The starting design was a 69-residue minibinder modelled against a putative restriction endonuclease domain-containing protein from Actinomycetes.

Target sequence: MDYQRLRSVADELMEQYGDLASKVEIRDGEITMMMSPSAPHELNAMRLRRQLDRQLTGDLVAHTGGDVEDPVLGILRRPDLLVVSEADLEQAEDSIDPRILHLVAEIVSPSNHTNDYQEKMQDYPAMGIPLYLLVDPRKGTVTVCSDPADGPDGPRYRATHDYAFGDAVQVGPWTVDSSEFKLYAPR

Starting binder sequence: MAREFPSPDEALEKLHALVELIERGEAEPVDAYVNDDGEEVAVFEHDGLELKIVKDPERGDVRIIIRPA

Folding the sequences together gives this model.
């Protein structure tokens, strides 16, 4: 009940403010609207997509701007990049079932809230997403999480690998050259 | 306790009213602080909704968080 009300409000907000808002997400009974993406964030997202486009085989595609929804968990996310089969994407409607995703990637924005990425570290394994790639241009780090499983404190990724910008990052069957990502300017 | 959203139509009407008051400088925040990430936070309440505006003062990024009050 509460999620369907939140989802209806979020849809109307994006209809009315979609020229100003880059995305809307739902978690834990709250709606979050992000008002503008930064140009450096968008550059890093574009560079990640380009690398994956060169490596994806079969009918897998790198999709940006897709909404991922788990109504049972009450979660709506718009990750920076998804990997999904084109056939499965054709069957999706307004939002994507997380169970069809091969990869979710997030690129930390310059002013992103620290708790938001801790929440995603809980949300994505709970959704059963097999691979999670976190690119942090503030710190110059990349984290790859895999093997989602139930644990004593709830779902979690069992495997986590940390990299620094400059490393060849292994993400499932793919390799991401992290030297192509641009660090944010220091403040 | 009061964690339920009003109906979608009611929530949107209340949010529009609150946004107009903020834009006119007529809304007073119920709380204002700087969070651990150095972002400026202003919290508004109106008709059973909480709206939190979070700004990065150096980069100008803004996000808005909405929940039942």
């Amino acid at each position: 009940m509460d999620y369907q009300r939140l989802r209806s409000v979020a849809d109307e907000l994006m209809e009315q403010y979609g020229d100003l808002a880059s995305k809307v997400e739902i978690r834990d009974g709250e709606i979050t609207m992000m008002m503008s993406p930064s140009a450096p964030h968008e550059l890093n997202a574009m560079r990640l997509r380009r690398q994956l486009d060169r490596q994806l085989t079969g009918d897998l595609v790198a999709h940006t701007g897709g909404d991922v929804e788990d109504p049972v968990l009450g979660i709506l996310r718009r990750p920076d990049l998804l990997v999904v089969s084109e056939a499965d994407l054709e069957q999706a409607e307004d939002s994507i079932d997380p169970r069809i995703l091969h990869l979710v990637a997030e690129i930390v924005s310059p002013s992103n809230h620290t708790n938001d990425y801790q929440e995603k570290m809980q949300d994505y394994p709970a959704m059963g997403i097999p691979l999670y790639l976190l690119v942090d241009p503030r710190k110059g780090t990349v984290t790859v999480c895999s093997d989602p499983a139930d644990g004593p404190d709830g779902p979690r990724y069992r495997a986590t690998h940390d990299y620094a910008f400059g490393d060849a990052v292994q993400v499932g069957p793919w390799t991401v050259d992290s030297s192509e990502f641009k660090l944010y300017a220091p403040r | 306790m009061a964690r339920e959203f009003p109906s979608p139509d009611e929530a949107l009407e209340k949010l529009h009213a609150l946004v107009e008051l903020i834009e006119r400088g007529e809304a007073e925040p119920v709380d204002a602080y700087v969070n651990d990430d150095g972002e400026e936070v202003a919290v508004f309440e109106h008709d059973g909704l909480e709206l939190k505006i979070v700004k990065d003062p150096e980069r100008g990024d803004v996000r808005i968080i909405i929940r039942p009050a």

The binder's fourth strand paired with the target, with backbone hydrogen bonds from V62, I64 and I66 to target M35, M33 and I31, respectively. Binder F5 and the first helix lay along the helical target segment from R5 to Q16, while binder D37 and the stretch from D56 to D61 faced the target region around S111, H113 and R187. All structures were computed, and the effect of each change was inferred from predictions rather than measured.

The first mutant, L12R, replaced a leucine in the binder's first helix that rested against target E12 and L13. Predicted binding was essentially unchanged, and the starting design was retained. The arginine formed a salt bridge with target E12 and reached Q16 but left L13, suggesting that a polar gain offset a hydrophobic loss.

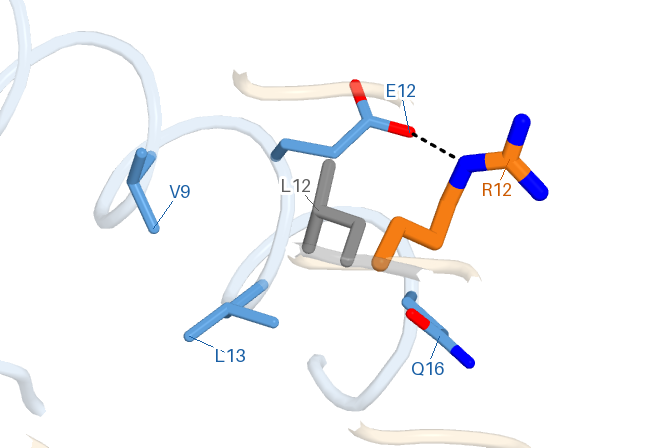
L12R is shown with the old side chain in gray, the new one in orange and target V9, E12, L13 and Q16 in blue. Here and below, any dashes link polar atoms that lie close in one sampled model; the text goes by what most predictions agree on, which may be fewer bonds.

S7E/R59F altered two binder loop residues. S7 had no stable partner, whereas R59 touched target P110 and R187 and hydrogen-bonded to the backbone of A185. The mutant came out ahead in the prediction and became the best design so far. E7 formed a salt bridge with target R5, and F59 stayed against P110 and R187. The new ion pair and the removal of a positive charge beside R187 may both have helped, but this comparison could not separate them.

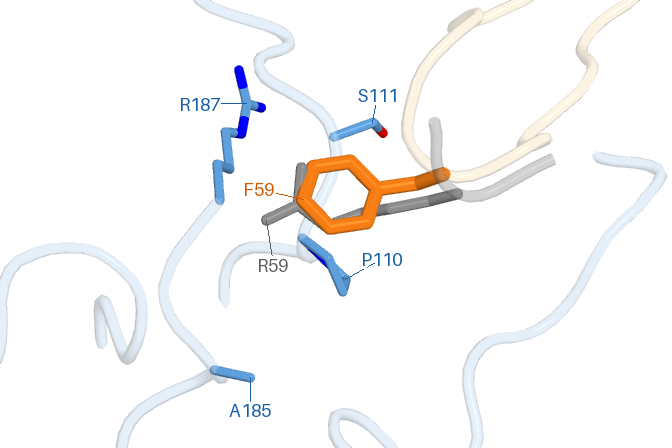
R59F is shown with target P110, S111, A185 and R187.

H16Y changed a first-helix histidine that had hydrogen-bonded to target Q16 at the start but had no persistent contact in the S7E/R59F background. Predicted affinity increased, and the change was carried forward. The tyrosine lay against target Q16 and Y17, where its larger ring probably covered the helix surface more effectively.

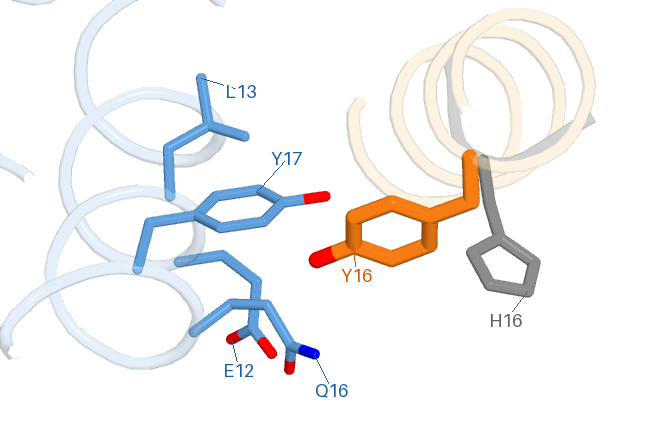
H16Y is shown beside target E12, L13, Q16 and Y17.

On the best design so far, now S7E/H16Y/R59F, P68W replaced a fourth-strand proline that only grazed target G29. The mutant was predicted to bind about equally well and was not kept. The tryptophan reached the hydrophobic target residues L6, V9 and I31, but binder F5 lost contact with I31, and binder E50 came near the similarly charged target E30. These effects may have cancelled.

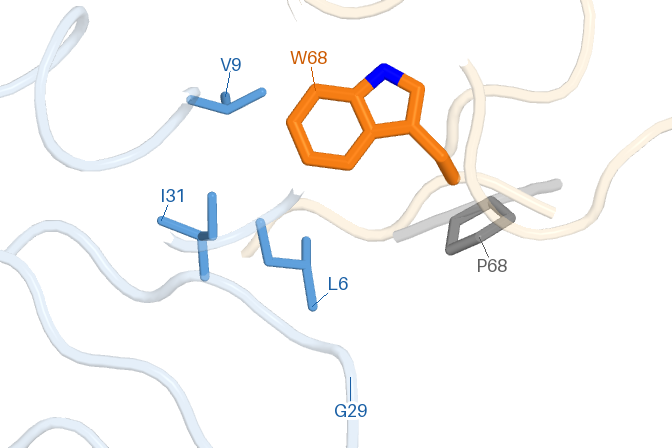
P68W is shown with target L6, V9, G29 and I31.

P8G/D37N changed a first-helix proline that contacted target R5 and S8, together with a loop aspartate that hydrogen-bonded to target H113. Predicted binding was weaker, and both changes were discarded. G8 had no lasting contact, and N37 only brushed target T114 and N115. Glycine removes the proline ring and loosens the backbone, while asparagine removes a charge, so either could have contributed.

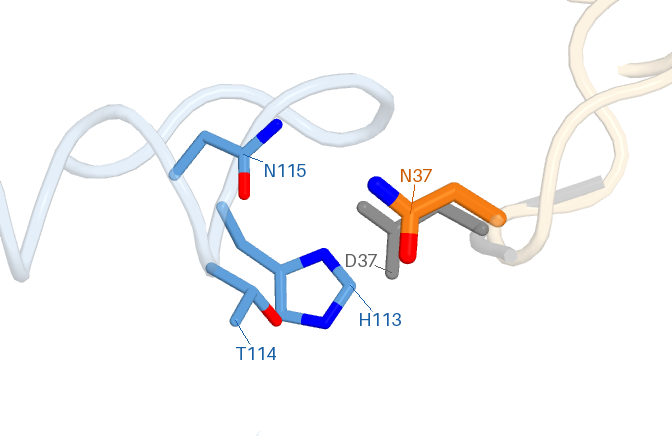
D37N is shown near target H113, T114 and N115.

R63M replaced a fourth-strand arginine lying across target T32 and M34. Predicted affinity remained similar, and arginine was retained. Methionine preserved both contacts and also touched target H113, which binder D37 no longer reached. A long aliphatic chain therefore appeared sufficient here, even without a charge.

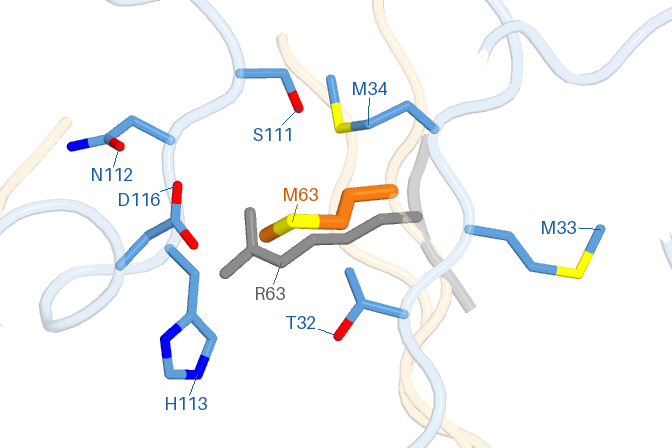
R63M is shown with nearby target residues, including T32, M34, H113 and D116.

In the same strand, D61N neutralized an aspartate that hydrogen-bonded to target S111. The mutant came out level in the prediction and was set aside. Asparagine remained against S111 without the hydrogen bond, suggesting that neither this bond nor the charge contributed much.

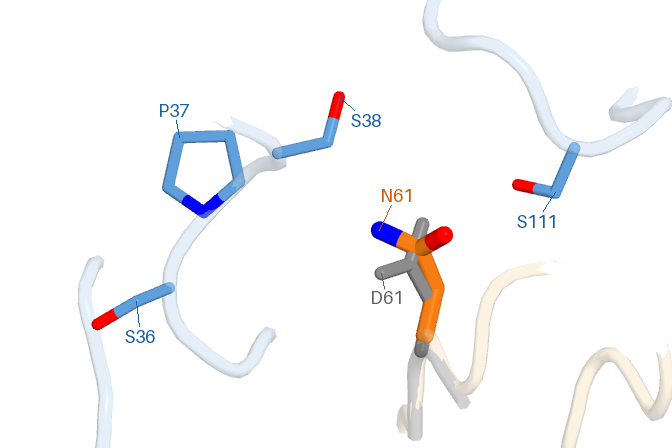
D61N is shown with target S36, P37, S38 and S111.

L12F/Y16F placed phenylalanine at two first-helix positions, where L12 had touched target V9, E12 and L13, and Y16 had touched Q16 and Y17. The pair was expected to reduce affinity and was not adopted. F12 contacted target E12 and Q16 but lost the hydrophobic V9 and L13, while F16 made only marginal contact with Q16 and Y17. A poorer fit of the ring at position 12, loss of the tyrosine hydroxyl, or both could have been responsible.

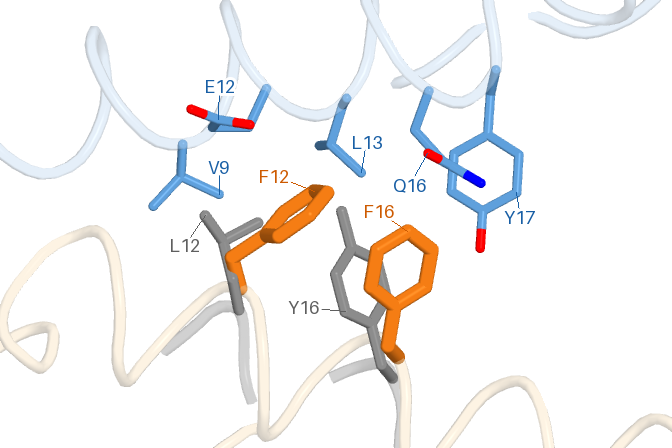
L12F/Y16F is shown along target V9, E12, L13, Q16 and Y17.

R67H changed the fourth-strand arginine that formed a salt bridge with target E30. This mutant was predicted to bind worse, so R67 stayed. Histidine still touched E30, but the salt bridge was gone, probably because the shorter, mostly neutral side chain was a poor partner for the carboxylate.

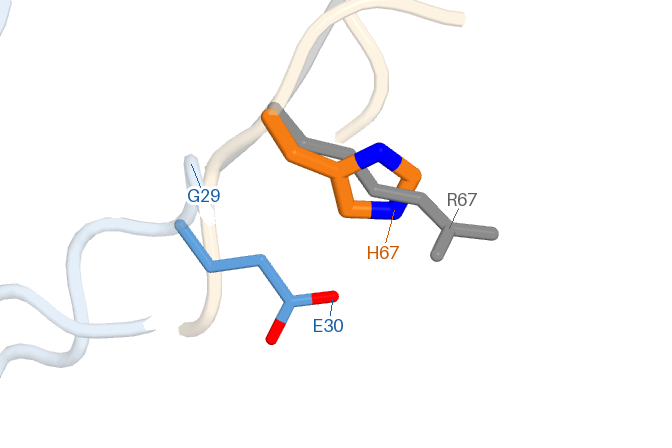
R67H is shown beside target G29 and E30.

E7N replaced the binder loop glutamate that paired with target R5. Predicted affinity decreased, and glutamate was kept. Asparagine made no stable target contact, and binder F5 lost its contact with target I31. This single change suggested that position 7 benefited from a side chain able to reach and engage R5.

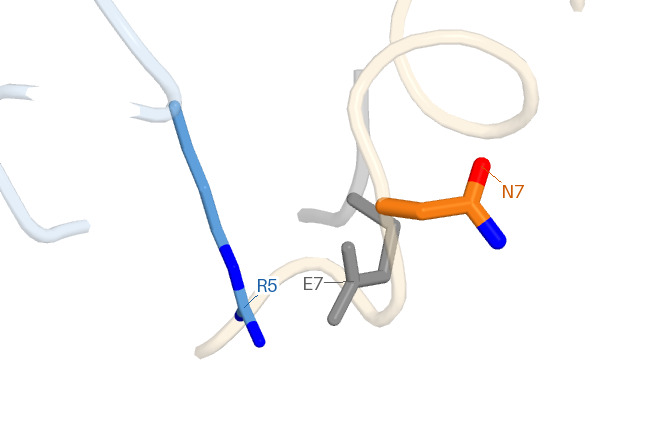
E7N is shown with target R5.

L15P replaced a first-helix leucine that made only glancing contact with target V9. The mutant came out far behind in the prediction and was rejected. Although proline touched V9 and new contacts appeared elsewhere, binder F5 lost its backbone hydrogen bond to target R5 and its contacts with L6 and V9. Proline cannot donate a helical backbone hydrogen bond, so it probably distorted the helix and shifted the preceding loop.

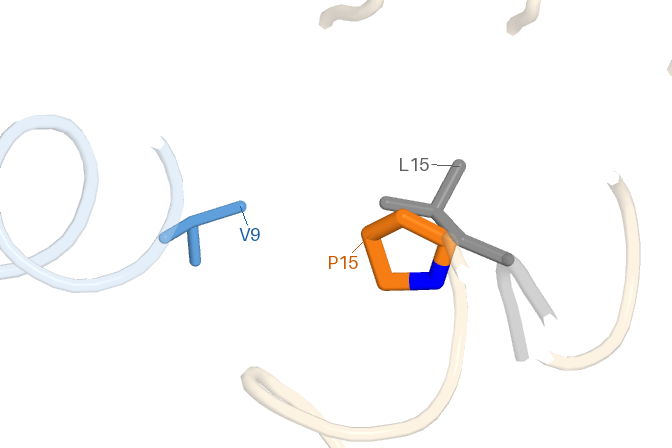
L15P is shown next to target V9.

In the binder's second strand, E39T changed a glutamate that hydrogen-bonded to target H113. Predicted binding held steady, and the change was not carried forward. Threonine touched target S111 instead, which may have amounted to exchanging one modest interaction for another.

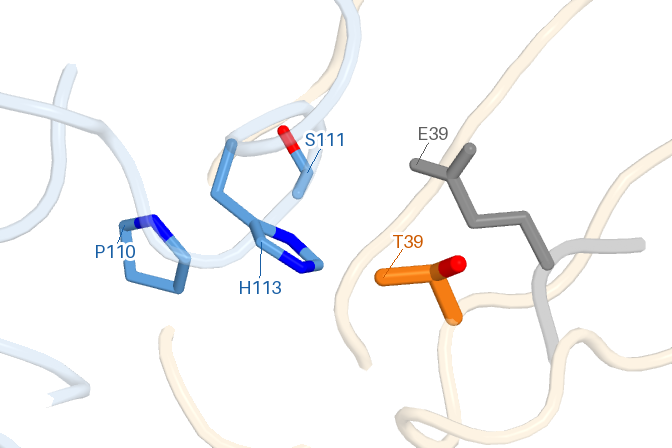
E39T is shown with target P110, S111 and H113.

I64V shortened a fourth-strand residue whose backbone paired with target M33. The change was expected to have little effect on affinity, and isoleucine remained. Valine preserved the backbone pairing, consistent with a position that contributed mainly through its main chain.

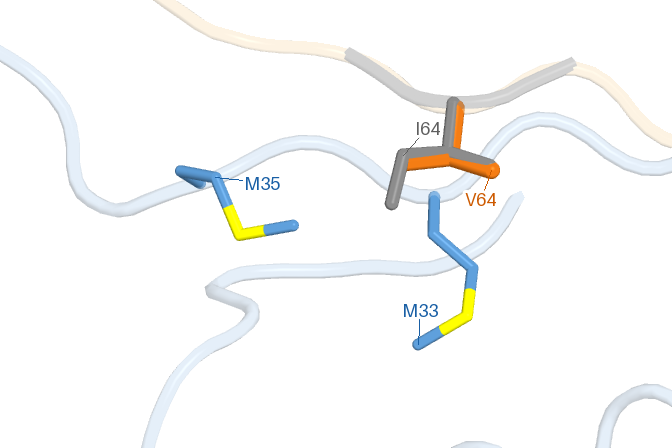
I64V is shown near target M33 and M35.

I65A trimmed the neighbouring isoleucine, which sat against target E30 and T32. Predicted affinity was about the same, and the mutant was not kept. Alanine contacted only E30, and the salt bridge from binder R67 to E30 disappeared. The contacts did not explain this tolerance, which also cautioned against attributing the R67H result solely to that salt bridge.

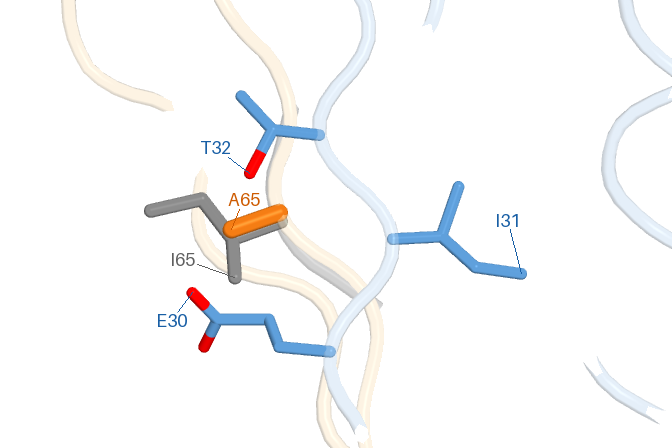
I65A is shown with target E30, I31 and T32.

I64F introduced an aromatic ring at the strand position paired with target M33. The mutant came out even with the best design so far in the prediction and did not replace it. Phenylalanine maintained the pairing and added side-chain contacts with target M33 and M35. Together with I64V, this suggested that the size of the hydrophobic side chain mattered little here.

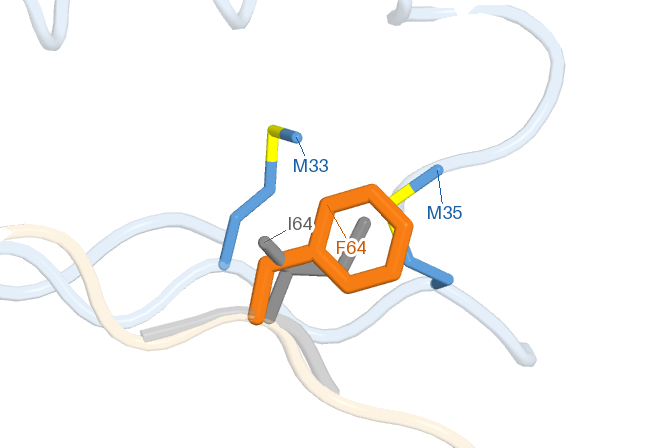
I64F is shown beside target M33 and M35.

D56H replaced a third-strand aspartate that rested against target S111. Predicted binding was neither appreciably stronger nor weaker, and D56 was retained. Histidine also touched S111, so the contact apparently did not require a negative charge. Binder D37 meanwhile shifted its hydrogen bonding from target H113 to T114.

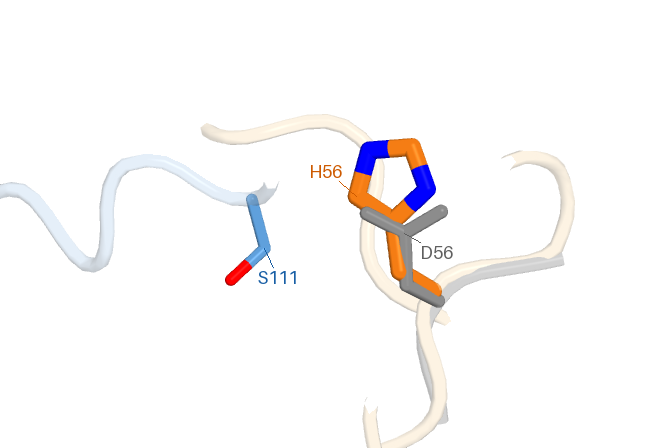
D56H is shown with target S111.

E39H substituted histidine for the second-strand glutamate that touched and hydrogen-bonded to target H113. The mutant was predicted to bind better and became the best design so far. H39 stayed against H113 and formed a hydrogen bond to the backbone of target N112, while binder D37 moved from H113 to T114. A similar D37 shift had accompanied D56H without benefit, so the histidine's own contacts, which threonine had not made, were the likelier explanation.

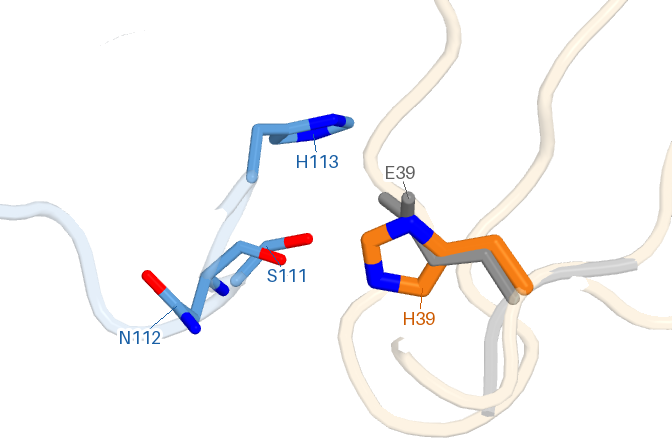
E39H is shown with target S111, N112 and H113.

With H39 in place, E7Y replaced the loop glutamate that lay against target R5 and formed a salt bridge with it. Predicted affinity was essentially unaltered, and E7 was kept. Tyrosine also lay against R5 and hydrogen-bonded to it. Alongside E7N, this suggested that engaging the arginine mattered more than carrying a negative charge.

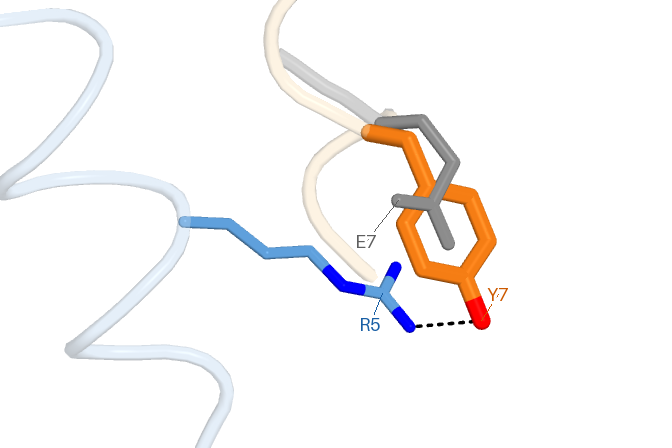
E7Y is shown next to target R5.

The best design overall was S7E/H16Y/E39H/R59F. It came out far ahead of the starting design in the prediction, and its interface was modelled with confidence.

Final binder sequence: MAREFPEPDEALEKLYALVELIERGEAEPVDAYVNDDGHEVAVFEHDGLELKIVKDPEFGDVRIIIRPA

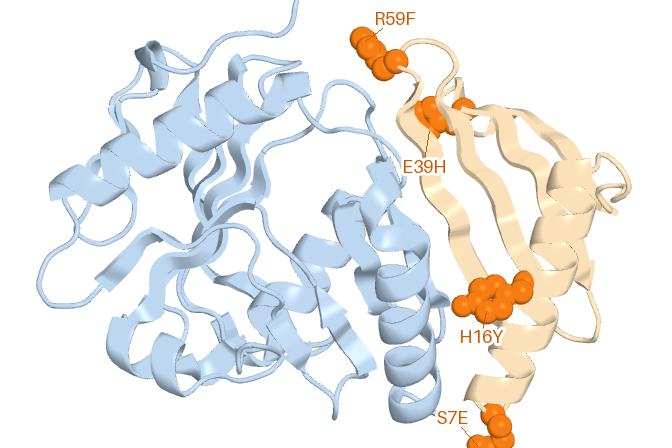
The final complex is shown with the target in pale blue, the binder in pale orange and the S7E/H16Y/E39H/R59F side chains as orange spheres.

Taken together, the predictions favored a binder that kept its strand paired with target I31, M33 and M35 and engaged the surfaces on either side. Binder positions 62, 64 and 66 supplied the backbone pairing, and position 64 accepted valine, isoleucine or phenylalanine. Nearby side chains at 61, 63 and 65 tolerated the substitutions tested, whereas arginine was preferred to histidine at 67, opposite target E30.

Along the target helix, the favored arrangement placed binder F5, P8 and L12 against the surface around target L6, V9 and L13, and tyrosine at position 16 against target Q16 and Y17. Position 7 called for a side chain long enough to bond with target R5, such as glutamate or tyrosine. On the other flank, the predictions favored histidine at 39 against target N112 and H113, with binder D37 beside T114. Phenylalanine at 59 fitted against target P110 and R187, although its contribution was never isolated.

The predictions argued most strongly against proline within the first helix at position 15. They also disfavored asparagine at 7 and the combinations P8G/D37N and L12F/Y16F. Extra hydrophobic bulk at 64 or 68 created new contacts but brought no clear gain in predicted affinity.